# Editing a minibinder against a bacterial DUF4143 domain-containing protein

The target is a bacterial DUF4143 domain-containing protein: MPEAVLEFVTNRDVNSVRDIQNRLLFAYENDLSKHAPKEIVTRIRMLWNSIPAQLAKENKKFIYGLIREGARAREYEVAITWLMDVGLVYRINRVKKPDFPLRAYQNFSALKLFVLDIGLLGAMSRLNAKIILEGNRLFEEFKGALTEQYVLQQLIVKPENDIFYWTAENATSEVDFLIQTDECIVPLEVKAEENLQAKSLKVFVQKYGVKNAVRVSMSGFMEQDWLTNFPLYNISYLNQYLKERAGTP

The starting binder is: RRRRRRRRNEIVFFKVIYLSDVGFVKFGPDNREKREEFMLKLADDFEEVMKIEDDEEFYKKLREIKKRAFQ

Structure prediction before any mutation:
């Protein structure tokens, strides 16, 4: 159903915000030319421009080959670090298992990159949308990218959060975010719509014997034995909820 | 009834995304506290709008939320 997306693109309020986001994007890209080391500016630009394609994939694991055929991690390590240091991207790494502290179990070779703001992702993606317009399936996966980007954005604003992701060894299931707070480790799945299924979270919960999984979706708040559905539109309250839940027996 | 709820969910989904962009544009990356306050107000508003059954009041509330966000 593309009407909601079409309305988003053609709504005058959306177009006004998009104009501002395009100006910000232009300003950030000019800052790259001005302040980035000359020897890596081209790599930074290629990496930056690859992010919408990286996030449009069903599996959002960062693939160096999408930057350039034959690209290697070693070539772009400094470019990623530079973008992180200036606050234009956020990196989250895969963790092997959900033990304190999560960063002891992270895999530095397996990462996802997000941008600092979802509006910028939308603006960047419109440049790539001409390719995507050929298939509705790719656009539906981009809706997922927008949702994950939005949720991450709300999670990282909380300084107590340390954020990773998890996949099964055989890559047949994935938990979008694994969040370490001061009190707990929380597996969190993100869905753009109403979703009553929680198969990946169930795999995680059964494997590690946990009772604190969270699904973020367009469904209203609901607690079950091992799963809480938390409304996407209320995500700003998630950490408050997690803290209150951790204090309850 | 499912089609109506699905349409509403899509509208709210894109409004959540859109208005978070307004907050970012308005306060920038360095003003974390104001962005957080802005997003908490939006969360309250969207929780309320999701409870509205009448279509006319639903859309009226969305317009009010948008107007406040740009203030």
């Amino acid at each position: 159903m593309p009407e909601a997306v079409l309305e988003f693109v053609t709504n005058r309020d959306v177009n006004s915000v998009r104009d501002i986001q395009n100006r910000l994007l232009f300003a950030y890209e000019n800052d790259l030319s001005k302040h980035a080391p000359k020897e890596i500016v081209t790599r930074i630009r290629m990496l930056w421009n690859s992010i919408p394609a990286q996030l449009a994939k069903e599996n959002k694991k960062f693939i160096y080959g999408l930057i350039r055929e034959g690209a290697r991690a070693r070539e772009y390590e400094v470019a990623i670090t530079w973008l992180m240091d200036v606050g234009l991207v956020y990196r989250i790494n895969r963790v092997k298992k959900p033990d304190f502290p999560l960063r002891a179990y992270q895999n530095f070779s397996a990462l996802k990159l997000f941008v600092l703001d979802i509006g910028l992702l939308g603006a960047m993606s419109r440049l790539n949308a001409k390719i995507i317009l050929e298939g509705n399936r790719l656009f539906e996966e981009f809706k997922g990218a927008l949702t994950e980007q939005y949720v991450l954005q709300q999670l990282i604003v909380k300084p107590e959060n340390d954020i990773f992701y998890w996949t099964a060894e055989n890559a047949t299931s994935e938990v979008d975010f694994l969040i370490q707070t001061d009190e707990c480790i929380v597996p969190l799945e993100v869905k753009a719509e109403e979703n009553l299924q929680a198969k990946s979270l169930k795999v995680f919960v059964q494997k590690y014997g946990v009772k604190n999984a969270v699904r973020v979706s367009m469904s209203g708040f609901m607690e079950q034995d091992w799963l809480t559905n938390f409304p996407l539109y209320n995500i700003s309250y998630l950490n408050q909820y997690l803290k209150e839940r951790a204090g309850t027996p | 009834r499912r089609r109506r709820r699905r349409r509403r969910n899509e509208i709210v989904f894109f409004k959540v995304i859109y208005l978070s962009d307004v907050g970012f544009v308005k306060f920038g990356p360095d003003n974390r506290e104001k962005r957080e306050e802005f997003m908490l107000k939006l969360a309250d508003d969207f929780e309320e709008v999701m409870k509205i059954e009448d279509d006319e009041e639903f859309y009226k509330k969305l317009r009010e939320i948008k107007k406040r966000a740009f203030q």

All structures and binding outcomes here are model predictions, and none has been measured.

## 1. Binder positions 17 and 46

The starting binder is our baseline. Its first mutant has I to V at position 17 (helix 1) and F to Y at position 46 (helix 2). I17 touches target I118 and Y150, and F46 touches target Y233. Is this predicted to strengthen or weaken binding?

To weaken it greatly, so the baseline stays. The shorter V17 loses target Y150, while Y46 keeps target Y233. Lost hydrophobic contact or a poorly accommodated hydroxyl could be responsible.

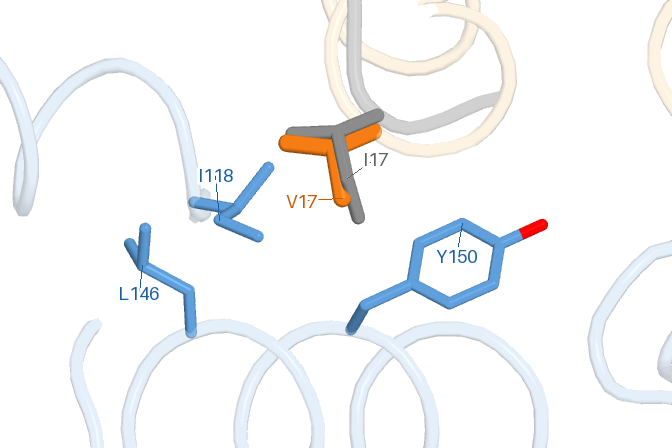
I to V at position 17 near target I118, L146 and Y150, with the old side chain gray, the new one orange and target residues blue. Here and below, any dashes link polar atoms that lie close in one sampled model; the text counts only contacts that most of the models share.

## 2. Binder positions 5 and 20

Take R to M at position 5 and S to Q at position 20, both in helix 1. R5 forms a salt bridge with target E194, and S20 touches target Y150. Does this improve predicted binding?

No, it is a regression, and we drop both edits. Q20 adds hydrogen bonds to target Q153 and Q154, but uncharged M5 finds no lasting partner. The lost salt bridge may outweigh that gain.

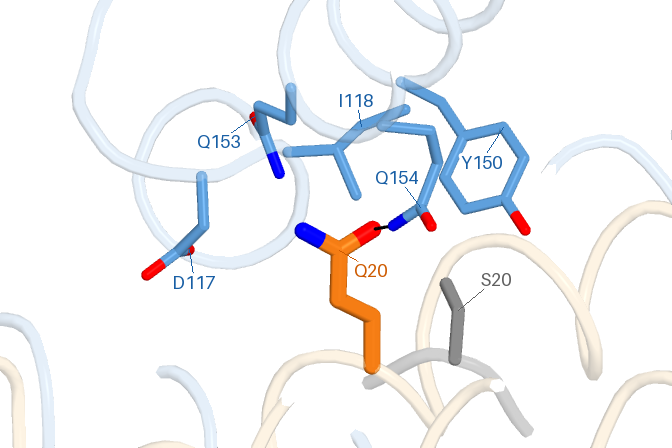
S to Q at position 20, near target Y150, Q153 and Q154.

## 3. Binder positions 15, 25 and 43

Consider K to L at position 15, V to I at position 25 and A to S at position 43. In helix 1, K15 grazes target N11 and V25 meets target I20 and Q21. In helix 2, A43 touches target Y237. Is predicted binding impaired?

Not at all; it is enhanced, and this mutant becomes the baseline. L15 meets target F8, I25 also reaches target V17, and S43 hydrogen-bonds to target N234 and the backbone of Y233. Extra hydrophobic contact and a well-placed hydroxyl may both help.

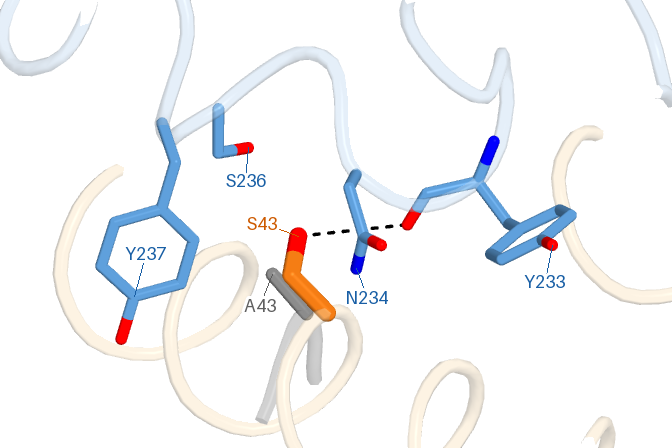
A to S at position 43, near target Y233, N234 and Y237.

## 4. Binder positions 9 and 32

Now try N to Y at position 9 (helix 1) and R to K at position 32 (helix 2). N9 hydrogen-bonds to target E194, and R32 to the backbone of target V157. Does predicted binding go down?

No, it stays about level, and the baseline stands. Y9 lies against target E194 and M218, while K32 loses steady contact. Both hydrogen bonds vanish, suggesting neither is essential.

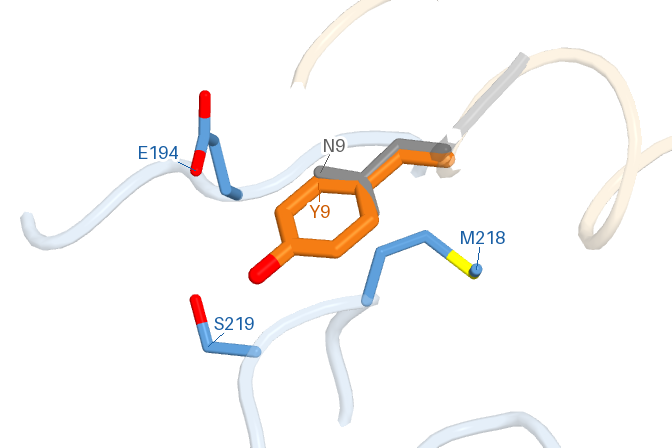
N to Y at position 9, near target E194 and M218.

## 5. Binder positions 9 and 16

This mutant has N to G at position 9 and V to T at position 16. N9 touches target E194 and M218; V16, further along helix 1, touches target Y150 and Y233. Would you estimate that binding strengthens, weakens or holds?

It weakens, by the model's estimate, so neither edit stays. G9 only grazes target M218, and binder R5 loses its salt bridge. T16 keeps its neighbors and adds target L232. Glycine may loosen the helix, and threonine's hydroxyl may suit this hydrophobic patch poorly.

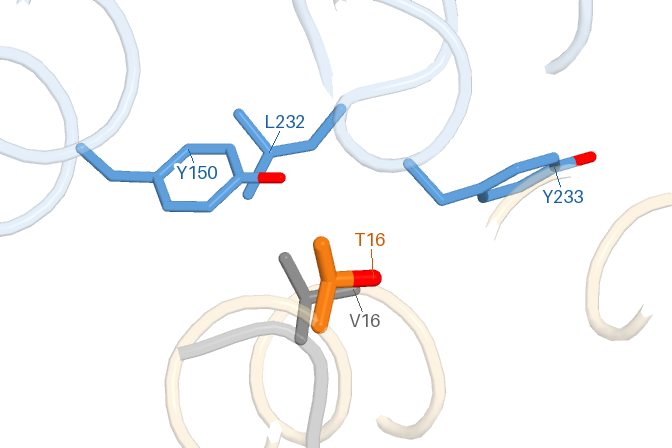
V to T at position 16, near target Y150, L232 and Y233.

## 6. Binder positions 11, 46 and 50

Take I to Y at position 11, F to M at position 46 and M to V at position 50. I11, in helix 1, touches target V5, F8 and L133; the other two, in helix 2, touch target Y233. Is predicted binding increased, decreased or unchanged?

Decreased, and we keep the baseline. M46 and V50 still reach target Y233, but Y11 has no stable contact, perhaps because its ring is too bulky there. Binder R5's salt bridge also disappears.

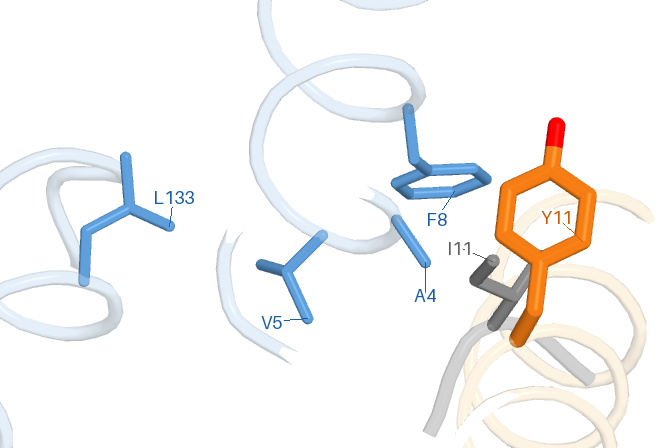
I to Y at position 11, near target V5, F8 and L133.

## 7. Binder positions 10, 15 and 16

Helix 1 receives E to Q at position 10, L to H at position 15 and V to A at position 16. E10 skims target L133, L15 meets target F8, and V16 meets target Y150 and Y233. Should we predict stronger or weaker binding?

Weaker, so these edits are dropped. Q10 remains peripheral, H15 loses target F8, and A16 only brushes target Y150. Shedding hydrophobic contact is the likely cost.

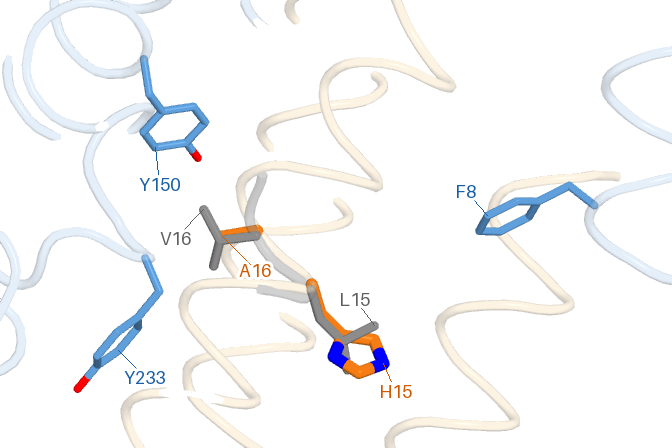
V to A at position 16 and L to H at position 15, near target F8, Y150 and Y233.

## 8. Binder positions 18, 21 and 22

Also in helix 1, try Y to L at position 18, D to N at position 21 and V to I at position 22. Y18 hydrogen-bonds to the backbone of target D13 and V14. D21 hydrogen-bonds to target Q21 but sits near the like-charged target D117, and V22 grazes target V17. Is this a predicted improvement?

No, it is about even, and the baseline stays. N21 now hydrogen-bonds to target D117 too, while L18 and I22 touch target V17. Relieving the repulsion may offset Y18's lost bonds.

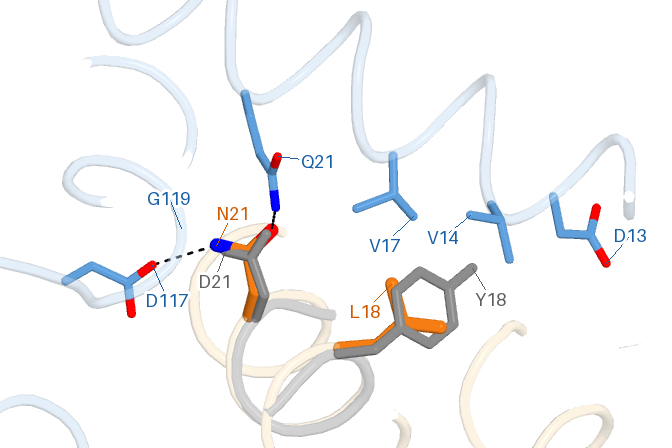
D to N at position 21 and Y to L at position 18, near target D13, V14, V17, Q21 and D117.

## 9. Binder positions 17 and 21

Consider I to F at position 17 and D to S at position 21, both in helix 1. I17 currently touches only target I118, and D21 lies by target Q21 and D117. Is predicted binding impaired?

No, it is enhanced, and this becomes the baseline. F17 reaches target I118, L146, T147, Y150 and L232, while S21 keeps the hydrogen bond to target Q21 without the negative charge. Better filling and less repulsion are both plausible reasons, though neither edit is tested alone.

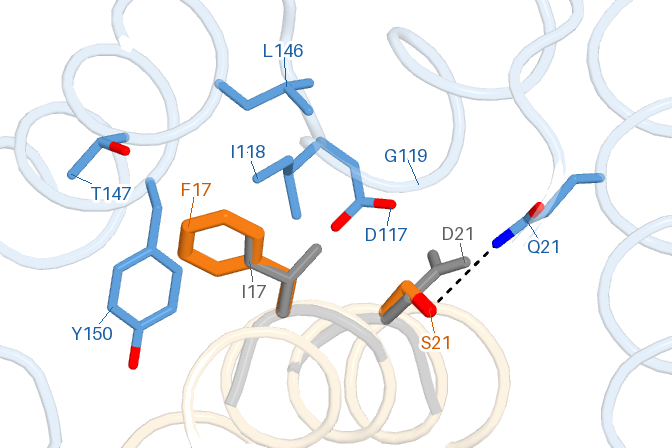
I to F at position 17 and D to S at position 21, near target Q21, D117, I118, L146 and Y150.

## 10. Binder positions 10, 13 and 70

Take E to D at position 10, F to L at position 13 and F to L at position 70. In helix 1, E10 skims target L133 and E134, and F13 touches target K143, A192, M218 and L232. F70, in helix 3, touches target D13 and V17. Does predicted binding fall?

No, it holds roughly level, and the baseline stands. L13 loses target A192 and M218, and L70 loses target V17. A new salt bridge from D10 to target K143 may compensate.

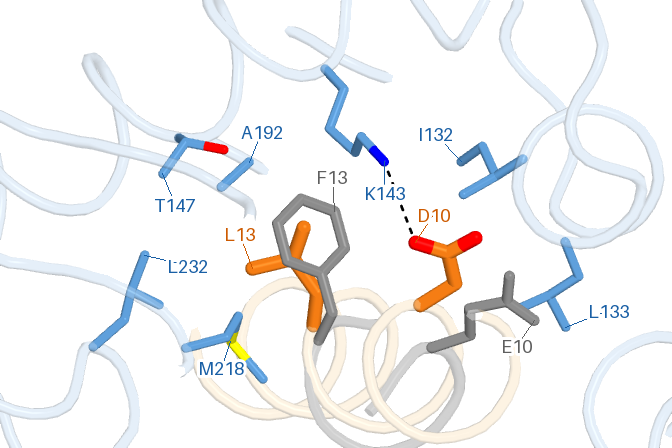
F to L at position 13 and E to D at position 10, near target K143, A192, M218 and L232.

## 11. Binder positions 36 and 49

Helix 2 receives E to L at position 36 and V to A at position 49. E36 forms a salt bridge with target K158; V49 has no regular target partner. What is your estimate for binding?

It is preserved, by the model's estimate, and we keep the baseline. L36 still touches target K158, and A49 stays off the interface. Hydrophobic contact with the lysine's chain may substitute for the charge pair.

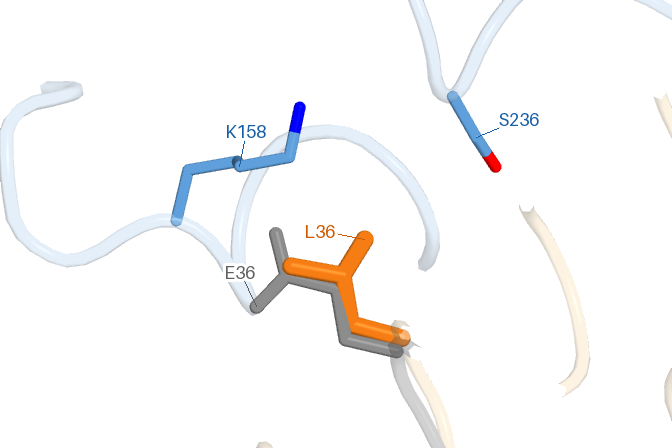
E to L at position 36, near target K158 and S236.

## 12. Binder positions 14 and 18

In helix 1, try F to L at position 14 and Y to L at position 18. F14 touches target A129, I132 and L133; Y18 lies against target V14 and V17 and makes backbone hydrogen bonds. Does predicted binding rise, fall or hold?

It holds, and the baseline remains. L14 trades target A129 for V9, while L18 keeps target V14 and V17 without the hydrogen bonds. Hydrophobic contact seems sufficient at both positions.

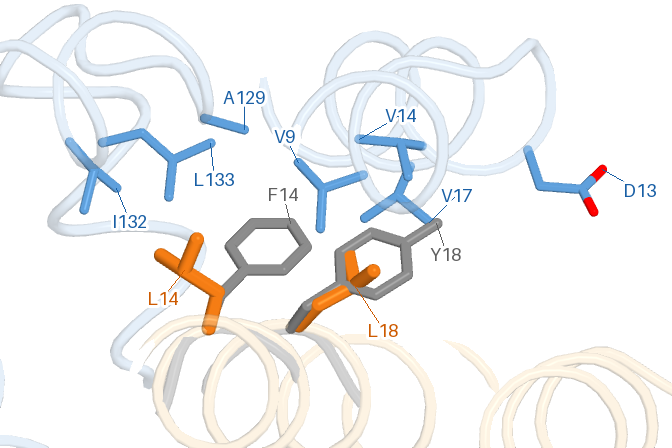
F to L at position 14 and Y to L at position 18, near target V14, V17, I132 and L133.

## 13. Binder positions 13 and 16

This mutant has F to L at position 13 and V to M at position 16, in helix 1. F13 spans target K143, A192, M218 and L232; V16 touches target Y150 and Y233. Is binding predicted to strengthen or weaken?

Neither; it stays about the same, as does the baseline. L13 retains only target K143, but M16 adds target L232. The longer methionine may cover some of what the ring leaves bare.

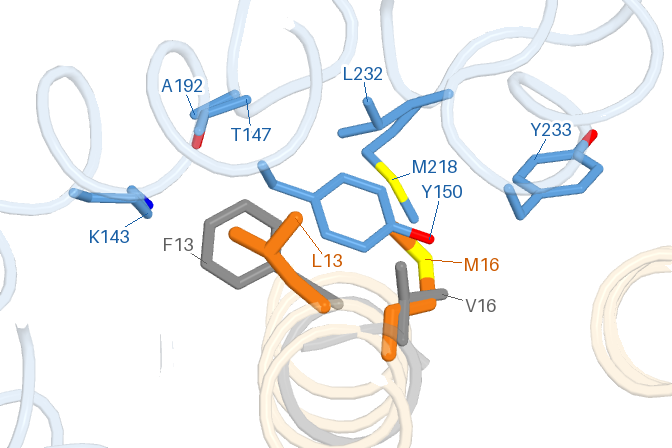
F to L at position 13 and V to M at position 16, near target K143, Y150, L232 and Y233.

## 14. Binder positions 24 and 47

Consider F to K at position 24 (helix 1) and E to T at position 47 (helix 2). F24 touches target L116, D117 and L120, while E47 brushes target Y233 and N234. Does predicted binding improve?

No, it regresses, and both edits are dropped. T47 hydrogen-bonds to target N234, but K24 keeps only target D117, with no salt bridge. Losing the ring's contact with the leucines probably matters more.

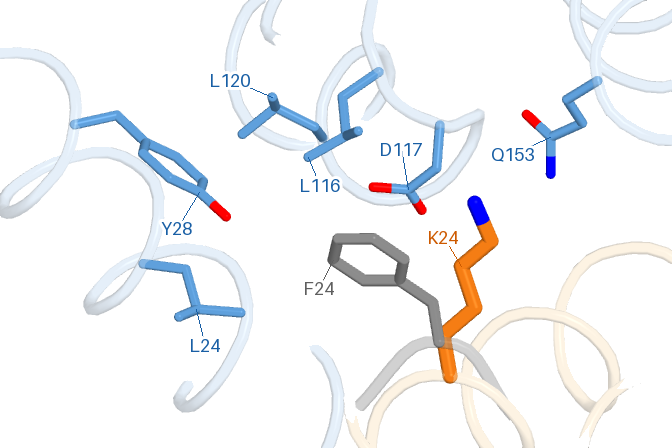
F to K at position 24, near target L116, D117 and L120.

## 15. Binder positions 17, 32 and 47

Take F to L at position 17, R to P at position 32 and E to D at position 47. F17, in helix 1, occupies the patch around target I118 and Y150. In helix 2, R32 touches target V157 and E47 skims target Y233 and N234. Is predicted binding impaired?

No, it is preserved, and the baseline stays. L17 loses target L146, T147 and L232 but keeps I118 and Y150, which may be enough. P32 and D47 make only glancing contact.

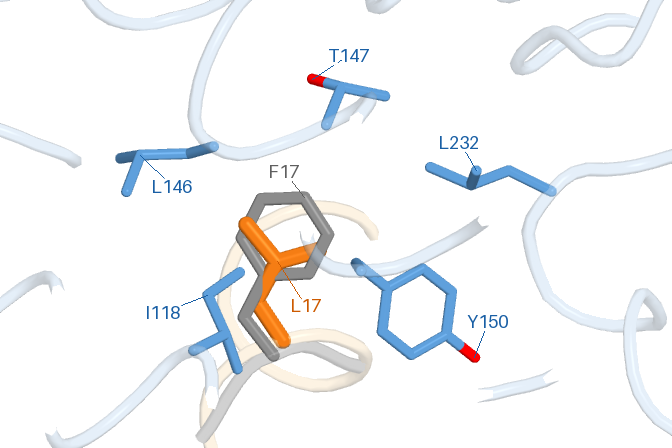
F to L at position 17, near target I118, L146, Y150 and L232.

## 16. Binder positions 25, 59 and 70

Try I to D at position 25, Y to F at position 59 and F to I at position 70. I25, in helix 1, touches target I20. In helix 3, Y59 touches target A4, and F70 touches target D13 and V17. Does predicted binding go down?

Yes, it does, so we keep the baseline. D25 and F59 retain their partners, while I70 loses target V17. The tolerated L70 lost that contact too, so a charge against hydrophobic target I20 is the likelier cause.

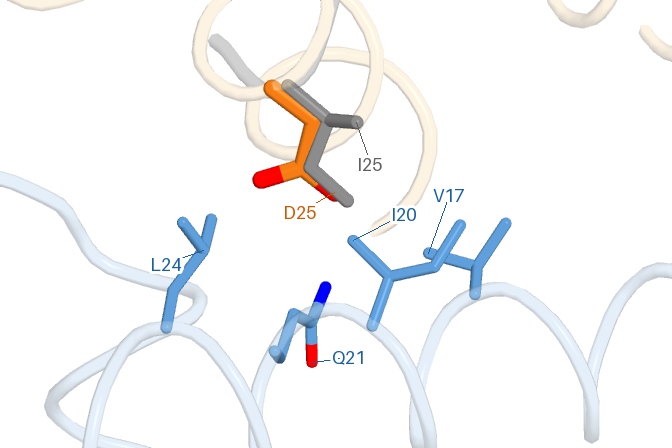
I to D at position 25, near target V17, I20 and L24.

## 17. Binder positions 5, 15 and 46

Consider R to Y at position 5, L to E at position 15 and F to Y at position 46. In helix 1, R5 pairs with target E194 and L15 touches target F8. F46, in helix 2, touches target Y233. How would you estimate binding changes?

It weakens greatly, by the model's estimate, and the baseline stands. Y5 and E15 lose their partners, plausibly costing both charge pairing and hydrophobic contact. Y46 keeps target Y233, yet also featured in the steep fall of mutant 1, making it suspect for reasons its contacts do not reveal.

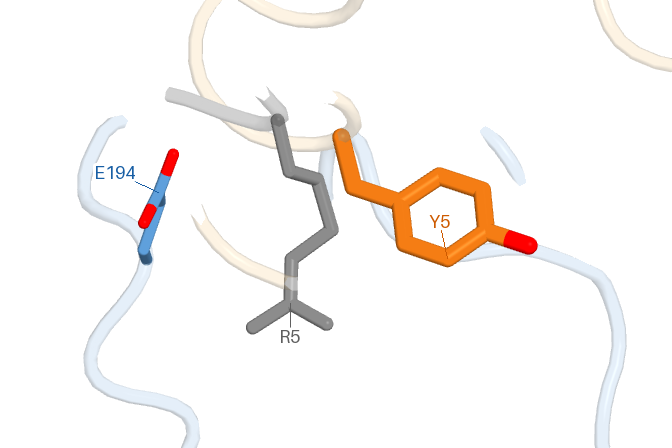
R to Y at position 5, near target E194.

## 18. Binder positions 21 and 70

Take S to L at position 21 (helix 1) and F to K at position 70 (helix 3). S21 hydrogen-bonds to target Q21, and F70 touches target D13 and V17. Is predicted binding increased, decreased or unchanged?

Decreased, and neither edit stays. L21 trades the hydrogen bond for contact with target I20 and G119, K70 disengages, and binder F13 loses target A192 and M218. The bulkier leucine may shift the helix, though losing F70 could also explain the decline.

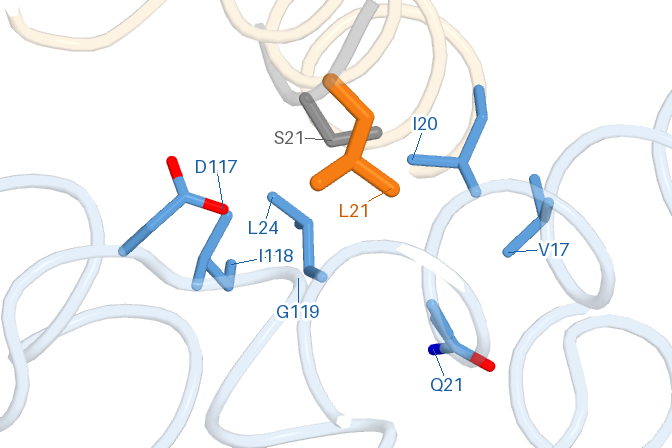
S to L at position 21, near target I20, Q21 and G119.

## What the target wants

The best design is mutant 9, which retains the edits of mutant 3 and is predicted to bind far better than the start, with a confidently modelled interface: RRRRRRRRNEIVFFLVFYLSSVGFIKFGPDNREKREEFMLKLSDDFEEVMKIEDDEEFYKKLREIKKRAFQ

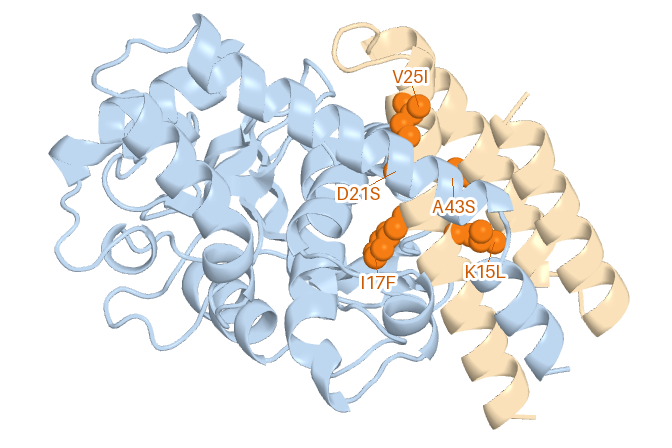
The final complex, with the target pale blue, the binder pale orange and side chains that differ from the start as orange spheres.

The predictions favor a largely hydrophobic face on binder helix 1: I11 and L15 against target F8, V or M at position 16 and F or L at position 17 against target Y150, F24 against target L116 and L120, and I25 against target I20. Leucine is tolerated in place of the rings at binder positions 13, 14, 18 and 70.

The favored polar contacts are binder R5 with target E194, a small, neutral S21 with target Q21, and S43 with target Y233 and N234. Binder F46 and M50 also cover target Y233, while positions 32 and 36 appear forgiving.

The predictions argue against charges at binder positions 15, 24, 25 and 70, tyrosine at 11 or 46, glycine at 9, alanine or threonine at 16, valine at 17, leucine at 21, and giving up R5. Since every mutant combines edits, each of these preferences remains an inference.